An arginine in a loop of the target stood out at this site, with nanobody side chains gathered around both its charged tip and its backbone. The target was CheW from Sphaerotilus, possibly a single domain of it, a coupling protein in bacterial chemotaxis.

Target sequence: MPDPAHQYLRFALGLGRYTVDLARVKEILEIGPLTPVPMMPSFVRGVMNLRGAVVPVIDLGDRLGLGVASIGRRSCIVMVDLAVQTRDELPPMGVLVDAVDEVVDARAADHEPVPPLGTEVDPRYLRSLVRVRGVATPELDLPAVLDPAALAHAMVASTCRR

Starting nanobody (VHH): QVQLQESGGGSVQAGGSLRLSCVASGSISSLPALDWYRQAPGKQRELVAGINRQGRIEYGDFVKGRFTISRDNAKNTVYLQMDSLKPEDTAVYYCAAEQLVSRVSFESYWGHGTQVTVSS

Structure prediction before any mutation:
């Protein structure tokens, strides 16, 4: 049997393109009002009401050091599932992206290891490079990016830098 | 599944005005954005203007205040008011939409286009 294709969501952060494992994506939502939350780092863009639940929204580009998102006509919220990483129930979480492009298929042969240098995003936040139509496109490691401990550490580092 | 029908194209002298309309119909659940693109012969298709359901607007750089996009969500209709038209605006103008058809599945829809011709 040929190696089955695995699916990824491809999306924009600034001028760059990124992917995440489609299995981590619960749904895509139009961006609506966000309520700021005091005492949180800038990459916690706010909270929203999703079917009665309070859901935090992370400015994914800002979290990755790419700059604070400018919300445009194509901005949206990608609801993500981090529960696979832990056995504890985690609250639902949304990430703000500048646009969603497509779902892409990739086989094992389309993956490359993350280089130690030369990526705009810190390699610790990347799982691989996924080659999409000949273009190496970073795959984010969402558990590493959005883990509460990793977020707390990034808060300390971000404050020290500015 | 979604059909887009443009109207309002035609011929006009430089400095004139045209108003384009695009009506979306069919199996509509949500149209996050409705856009106008144009393509002149031998050129790449380019964004003219786009507007999302919340009213957030983007214009192509060449517009420079000459065009105005608006949207009537109740009628699933987008309008492009084109003023101070120049011969360089001659192109086929296309309406485009995206619809989220499942939790993560997108479909793009395009109209057949309407010709705009601006004579000097």

Every structure here, and every gain, loss or draw, was computed rather than measured. Numbering runs sequentially along each chain, not by an antibody scheme, and all swaps were in the binder.

That arginine was the target's Arg73. The binder's CDR1 and CDR2 loops met it and the target's Glu30, while CDR3 lay along the strand carrying the target's Ile28.

## Round 1: Position 50

The swap p.Gly50Glu replaced a CDR2 glycine that only grazed the target's Arg73. Predicted binding was far weaker, with no reliable pose. Although glutamate complements arginine, there may have been no room for it, especially with the binder's acidic Asp35 and Glu58 already there.

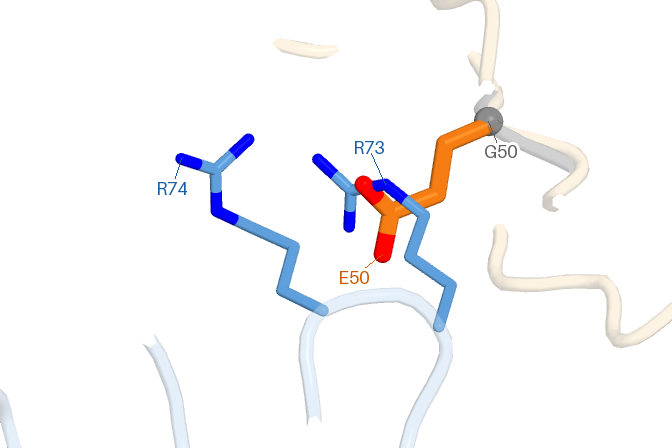
The p.Gly50Glu variant laid onto the earlier pose, with the old side chain gray, the new one orange and the target's Arg73 and Arg74 blue. Dashes in these pictures mark polar contacts in a single prediction; the discussion ignores those that don't recur across predictions.

## Round 2: Positions 50, 100 and 106

Next, p.Gly50Tyr came with p.Leu100Ile and p.Phe106Leu in CDR3. Both old CDR3 residues rested on the target's Ile28, and Phe106 also on the target's Val100. The modelled interface deteriorated sharply, leaving no trustworthy pose. Crowding at position 50 would fit again, but the CDR3 swaps could also have been responsible.

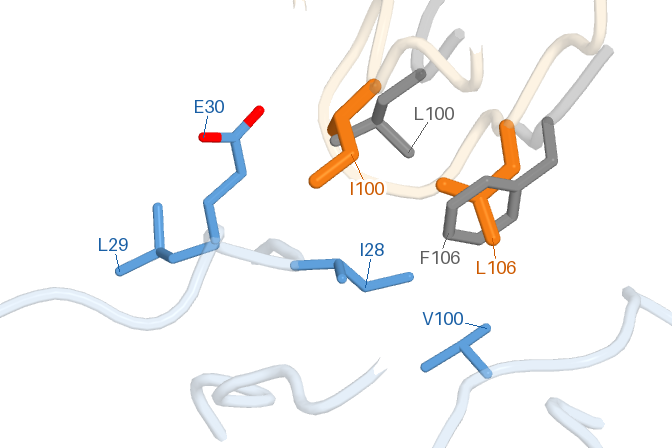
The swaps p.Phe106Leu and p.Leu100Ile beside the target's Ile28, Leu29, Glu30 and Val100.

## Round 3: Positions 51 and 106

This round paired p.Ile51Thr, at a CDR2 residue that brushed the target's Arg73, with p.Phe106Tyr, on the target's Ile28 and Val100. The variant was expected to be a weaker binder. Both new residues kept the old contacts, so these did not explain the loss.

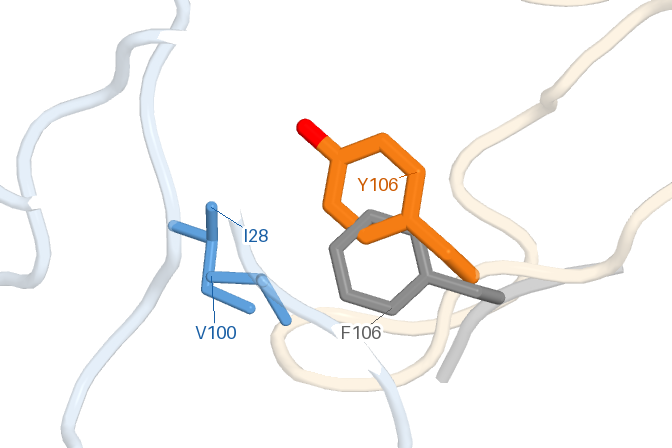
The swap p.Phe106Tyr with the target's Ile28 and Val100.

## Round 4: Positions 58 and 103

Charges were reversed by p.Glu58Arg and p.Arg103Glu. In CDR2, Glu58 had salt-bridged the target's Arg73 and hydrogen-bonded to its backbone. In CDR3, Arg103 had lain along the target's Lys26 and Glu27, bonding to the backbone of its Val25 and Ile28.

The variant was predicted to bind far more weakly, and its placement was uncertain. Either swap could have brought like charges together, at the target's Arg73 or Glu27.

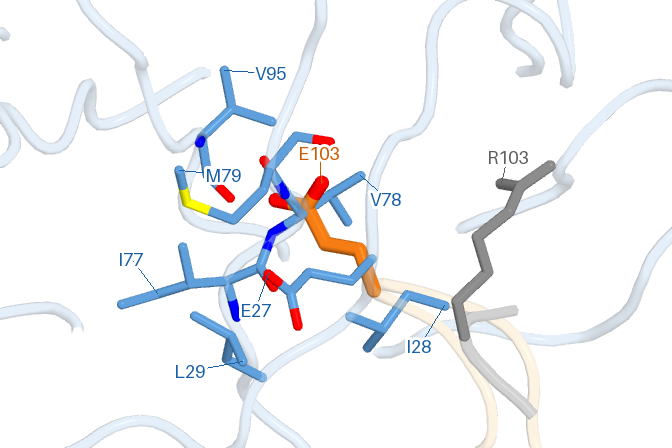
The p.Arg103Glu swap laid onto the earlier pose, near target residues including Glu27, Ile28 and Leu29.

## Round 5: Position 35

The lone swap p.Asp35Asn altered a CDR1 residue salt-bridged to the target's Arg73. Predicted binding became much weaker, and no dependable pose emerged. Asparagine is nearly the same size as aspartate, which suggested that the negative charge itself mattered.

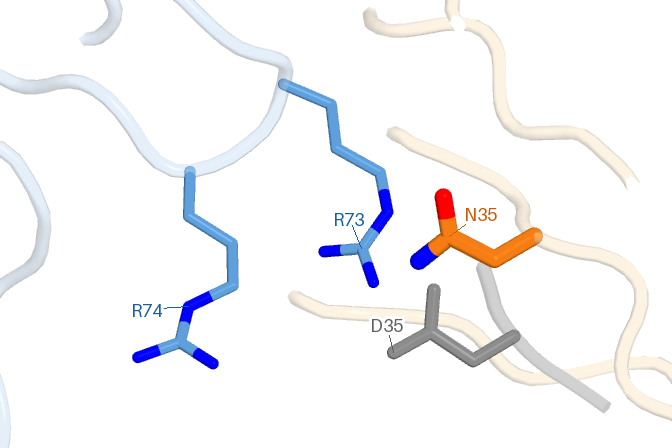
The swap p.Asp35Asn beside the target's Arg73 and Arg74.

## Round 6: Positions 50, 53 and 104

Here p.Gly50Asn joined p.Arg53Ala and p.Val104Glu. CDR2's Arg53 had salt-bridged the target's Glu30, and CDR3's Val104 had nestled against the target's Leu22, Val25 and Ile28. The modelled interface deteriorated badly, with no convincing pose. Filling the glycine's space, removing a salt bridge and charging a greasy patch were all plausible causes.

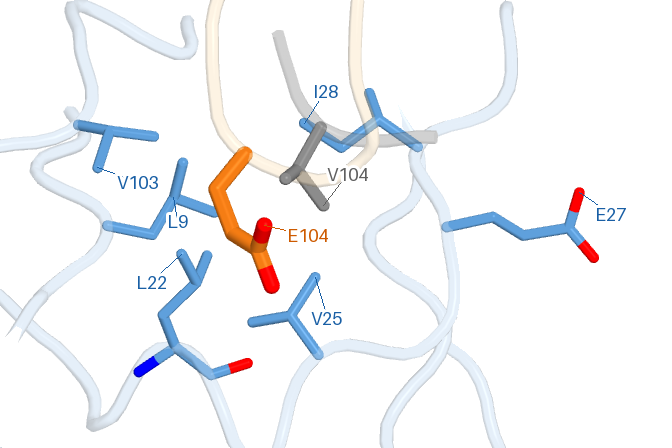
The p.Val104Glu swap laid onto the earlier pose, among target residues including Leu22, Val25 and Ile28.

## Round 7: Positions 56 and 103

The swaps p.Arg56His and p.Arg103Tyr replaced arginines lying against the target's Ile71 and Gly72 (from CDR2) and its Lys26 and Glu27 (from CDR3). A far weaker binder was expected. With no reliable pose, and the swaps made together, the cause stayed open.

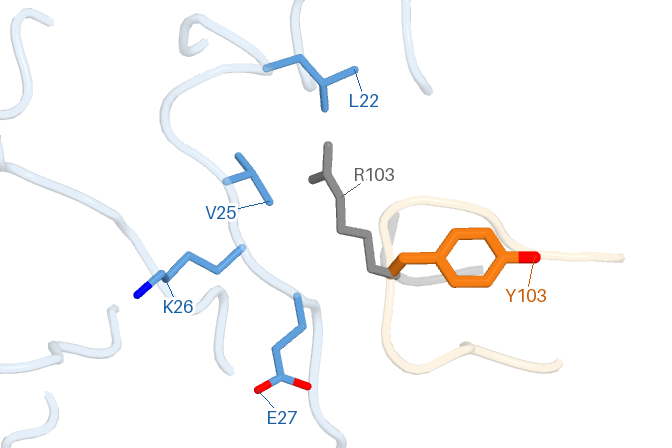
The swap p.Arg103Tyr with the target's Leu22, Val25, Lys26 and Glu27.

## Round 8: Positions 100 and 103

In CDR3, p.Leu100Val and p.Arg103Gln changed residues that both contacted the target's Ile28. Predicted binding was much weaker, and the pose was doubtful. Shortening the leucine or losing the arginine's reach and charge might each have loosened the loop.

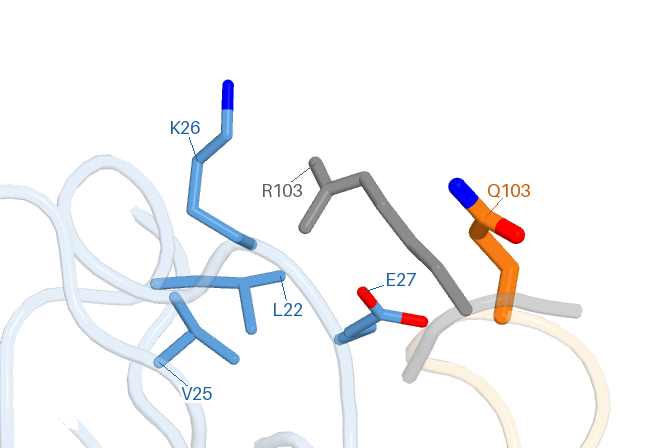
The swap p.Arg103Gln with the target's Leu22, Val25, Lys26 and Glu27.

## Round 9: Position 100

On its own, p.Leu100Gln put a polar side chain where leucine had leaned on the target's Ile28. The modelled interface improved, and this became the best design so far.

Gln100 hydrogen-bonded to the backbone of the target's Ile28. Satisfying a polar group on that strand apparently outweighed the lost packing, even though the binder's Ser30 and Pro32 also let go of the target's Glu30.

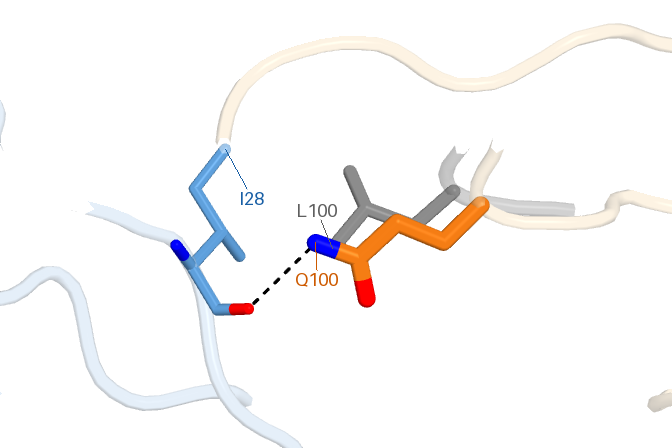
The swap p.Leu100Gln beside the target's Ile28.

## Round 10: Positions 32, 58 and 106

The Gln100 design received p.Pro32Arg, p.Glu58Asp and p.Phe106His. CDR1's Pro32 now had no steady contact, Glu58 held the target's Arg73, and Phe106 covered the target's Ile28 and Val100. The variant was predicted to bind more tightly, and all three swaps were carried forward.

Arg32 salt-bridged the target's Glu30 and bonded to the backbone of its Ser75. The shorter Asp58 kept its hold on the target's Arg73 and added packing against Gly72, while His106 retained only the target's Val100. The new polar contacts may have helped, but no swap could be credited alone.

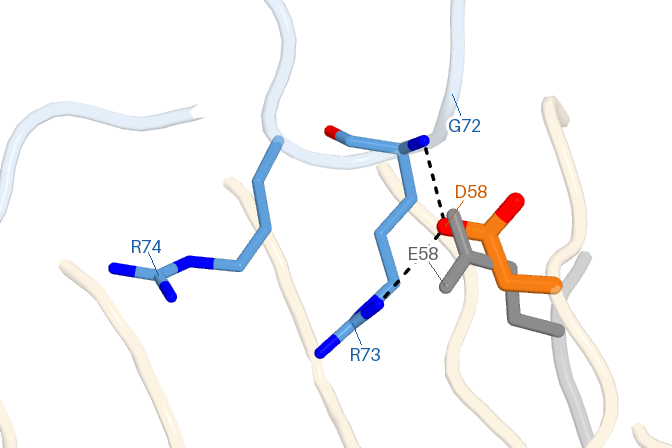
The swap p.Glu58Asp with the target's Gly72, Arg73 and Arg74.

## Round 11: Position 52

In CDR2, p.Asn52Asp changed a residue that touched the target's Arg73 and hydrogen-bonded to its backbone. Predicted binding was weaker. Asp52 lost that bond and sat close to the target's like-charged Glu30, whose salt bridge to the binder's Arg32 disappeared. This spot seemed to need a neutral hydrogen-bond donor.

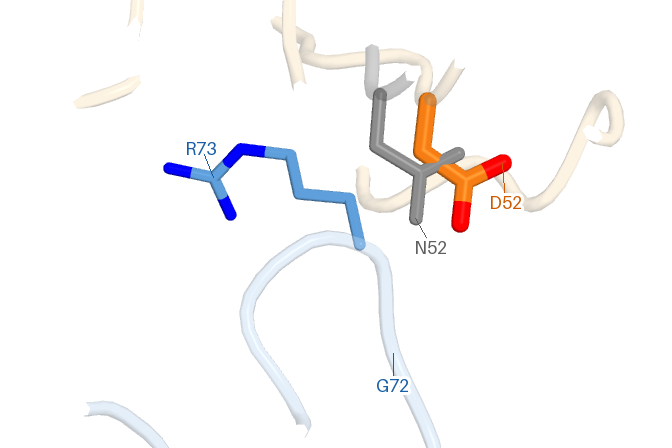
The swap p.Asn52Asp with the target's Gly72 and Arg73.

## Round 12: Position 56

The swap p.Arg56Ser shortened a side chain spanning the target's Ile71, Gly72 and Arg73. Predicted binding was essentially unchanged, and the swap was not kept. Ser56 reached only Gly72 of these, while the binder's Gln54 shifted toward the target's Glu30. Arginine appeared dispensable here.

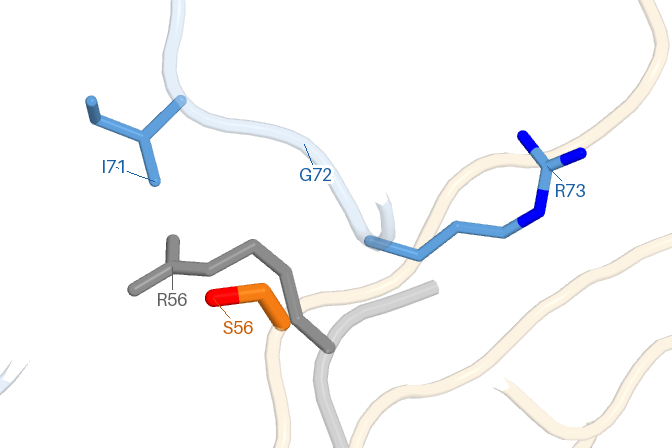
The swap p.Arg56Ser with the target's Ile71, Gly72 and Arg73.

## Round 13: Positions 104, 105 and 106

CDR3 took p.Val104Ile, p.Ser105Ala and p.His106Gln. Val104 had touched the target's Leu22 and Val25, Ser105 had skimmed its Ile28 and Val103, and His106 had rested on its Val100. The result was expected to be a weaker binder.

Ile104 additionally reached the target's Ile28, but Ala105 had no steady contact and Gln106 only faint ones. Looser packing may have outweighed the gain, though the swaps could not be separated.

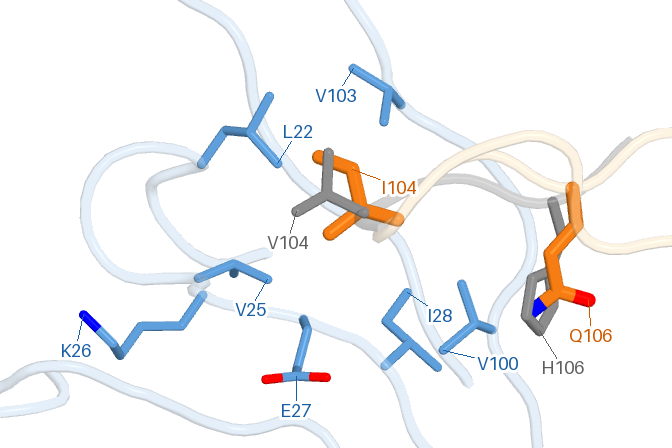
The swaps p.Val104Ile and p.His106Gln among target residues including Leu22, Val25, Ile28 and Val100.

## Round 14: Position 103

Now p.Arg103Tyr came alone. The arginine had lain against the target's Glu27 and bonded to the backbone of its Lys26 and Ile28. The modelled interface deteriorated.

Tyr103 kept the backbone-to-backbone bond with the target's Ile28 and leaned on Lys26, but lost the bond to Lys26 and the Glu27 contact. The binder's Arg32 also lost its salt bridge. A long, flexible donor probably suited this strand better, consistent with the earlier variants here.

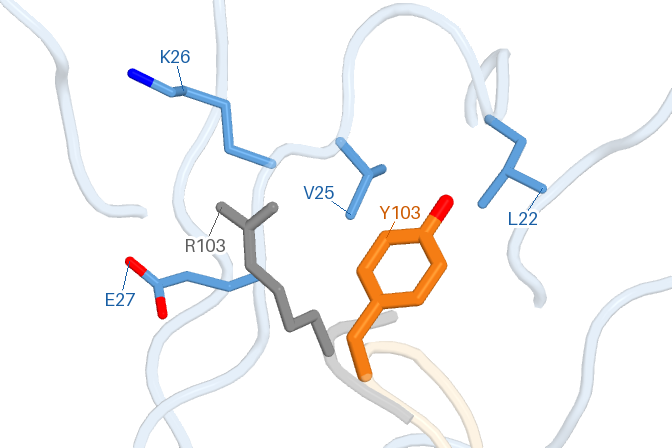
The lone swap p.Arg103Tyr near the target's Leu22, Val25, Lys26 and Glu27.

## Round 15: Positions 33 and 56

This round combined p.Ala33Val, at a CDR1 residue touching the target's Arg73, with p.Arg56Tyr, over the target's Ile71, Gly72 and Arg73. Predicted binding was stronger, and the pair joined the best design so far.

Val33 contacted the target's Arg73 and Arg74, and Tyr56 lay against its Ile31, Ile71 and Gly72. The binder's Arg32 traded its salt bridge for a bond to the backbone of the target's Arg74. Fuller nonpolar packing was a likely reason, from either swap or both.

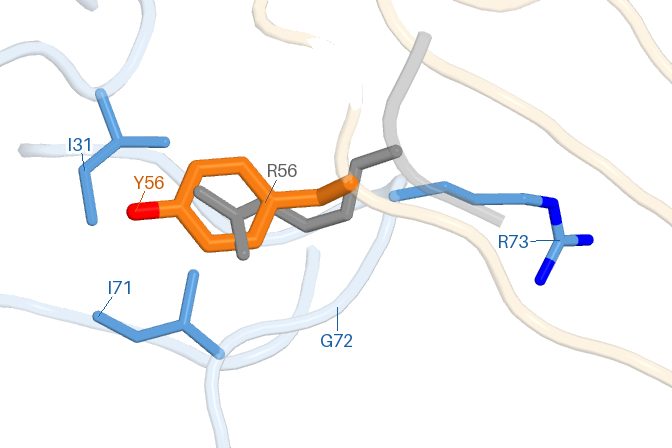
The swap p.Arg56Tyr with the target's Ile31, Ile71, Gly72 and Arg73.

## Round 16: Positions 34 and 105

The swaps p.Leu34Val and p.Ser105Ile changed a CDR1 residue without steady contacts and a CDR3 residue grazing the target's Ile28. The modelled interface held about level, so neither was kept. Val34 stayed clear and Ile105 only brushed the target's Val103, suggesting both positions were peripheral.

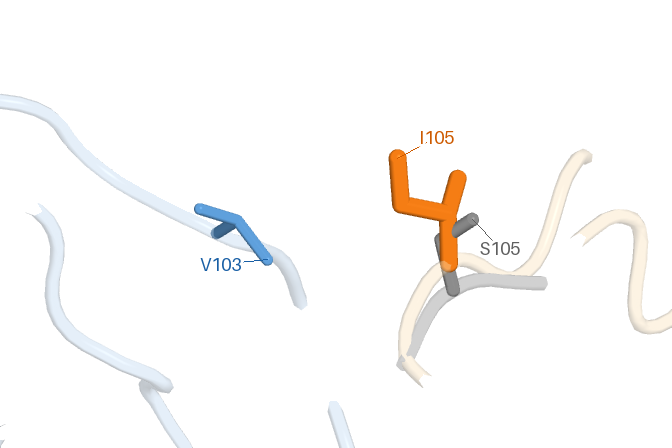
The swap p.Ser105Ile beside the target's Val103.

## Round 17: Position 28

The swap p.Ile28Leu changed the binder's own Ile28, in CDR1, which had no lasting target contact. Predicted binding stayed about the same, and the swap was dropped. Leu28 was also out of contact, which probably explained the draw.

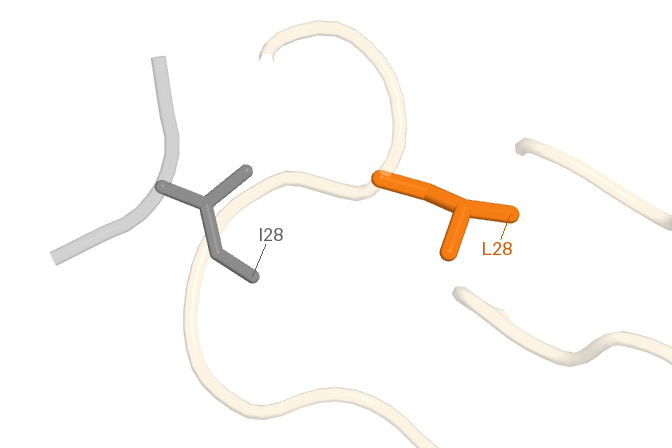
The swap p.Ile28Leu, with the old binder laid onto the new pose and no target residue close enough to draw.

## What the target wants

The overall best came from round 15, carrying p.Pro32Arg, p.Ala33Val, p.Arg56Tyr, p.Glu58Asp, p.Leu100Gln and p.Phe106His. It was predicted to bind far more tightly than the start, in a confidently modelled pose.

Final sequence: QVQLQESGGGSVQAGGSLRLSCVASGSISSLRVLDWYRQAPGKQRELVAGINRQGYIDYGDFVKGRFTISRDNAKNTVYLQMDSLKPEDTAVYYCAAEQQVSRVSHESYWGHGTQVTVSS

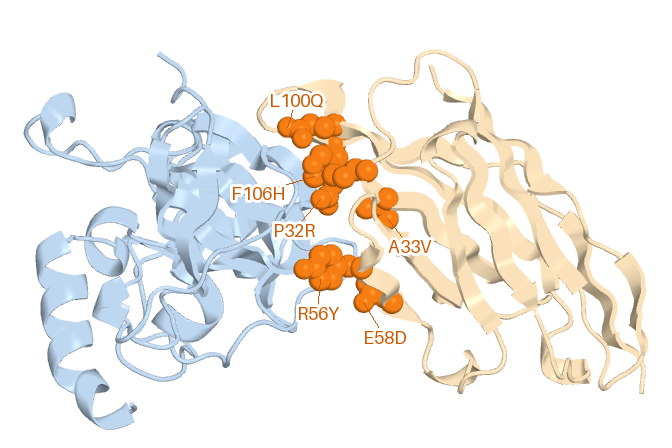
The whole final complex, target pale blue and binder pale orange, with side chains that differ from the start as orange spheres.

The predictions favored meeting the target's Arg73 and Arg74 with acids at binder positions 35, 58 and 98, backed by neutral Asn52 and framework Tyr37 and Leu47. The target's Glu30 was served by the binder's Arg32, Arg53 and Gln54. Along the target's strand, the predictions favored backbone hydrogen bonds from the binder's Gln100 and Arg103. Nonpolar contact came from the binder's Val104 and from Val33 and Tyr56, which were supported only as a pair.

The predictions argued against neutralizing binder position 35, putting an acid at 52, replacing Arg103 or enlarging Gly50. Reversing the charge at binder position 58 or charging 104 also looked risky, though each was tried only alongside other swaps.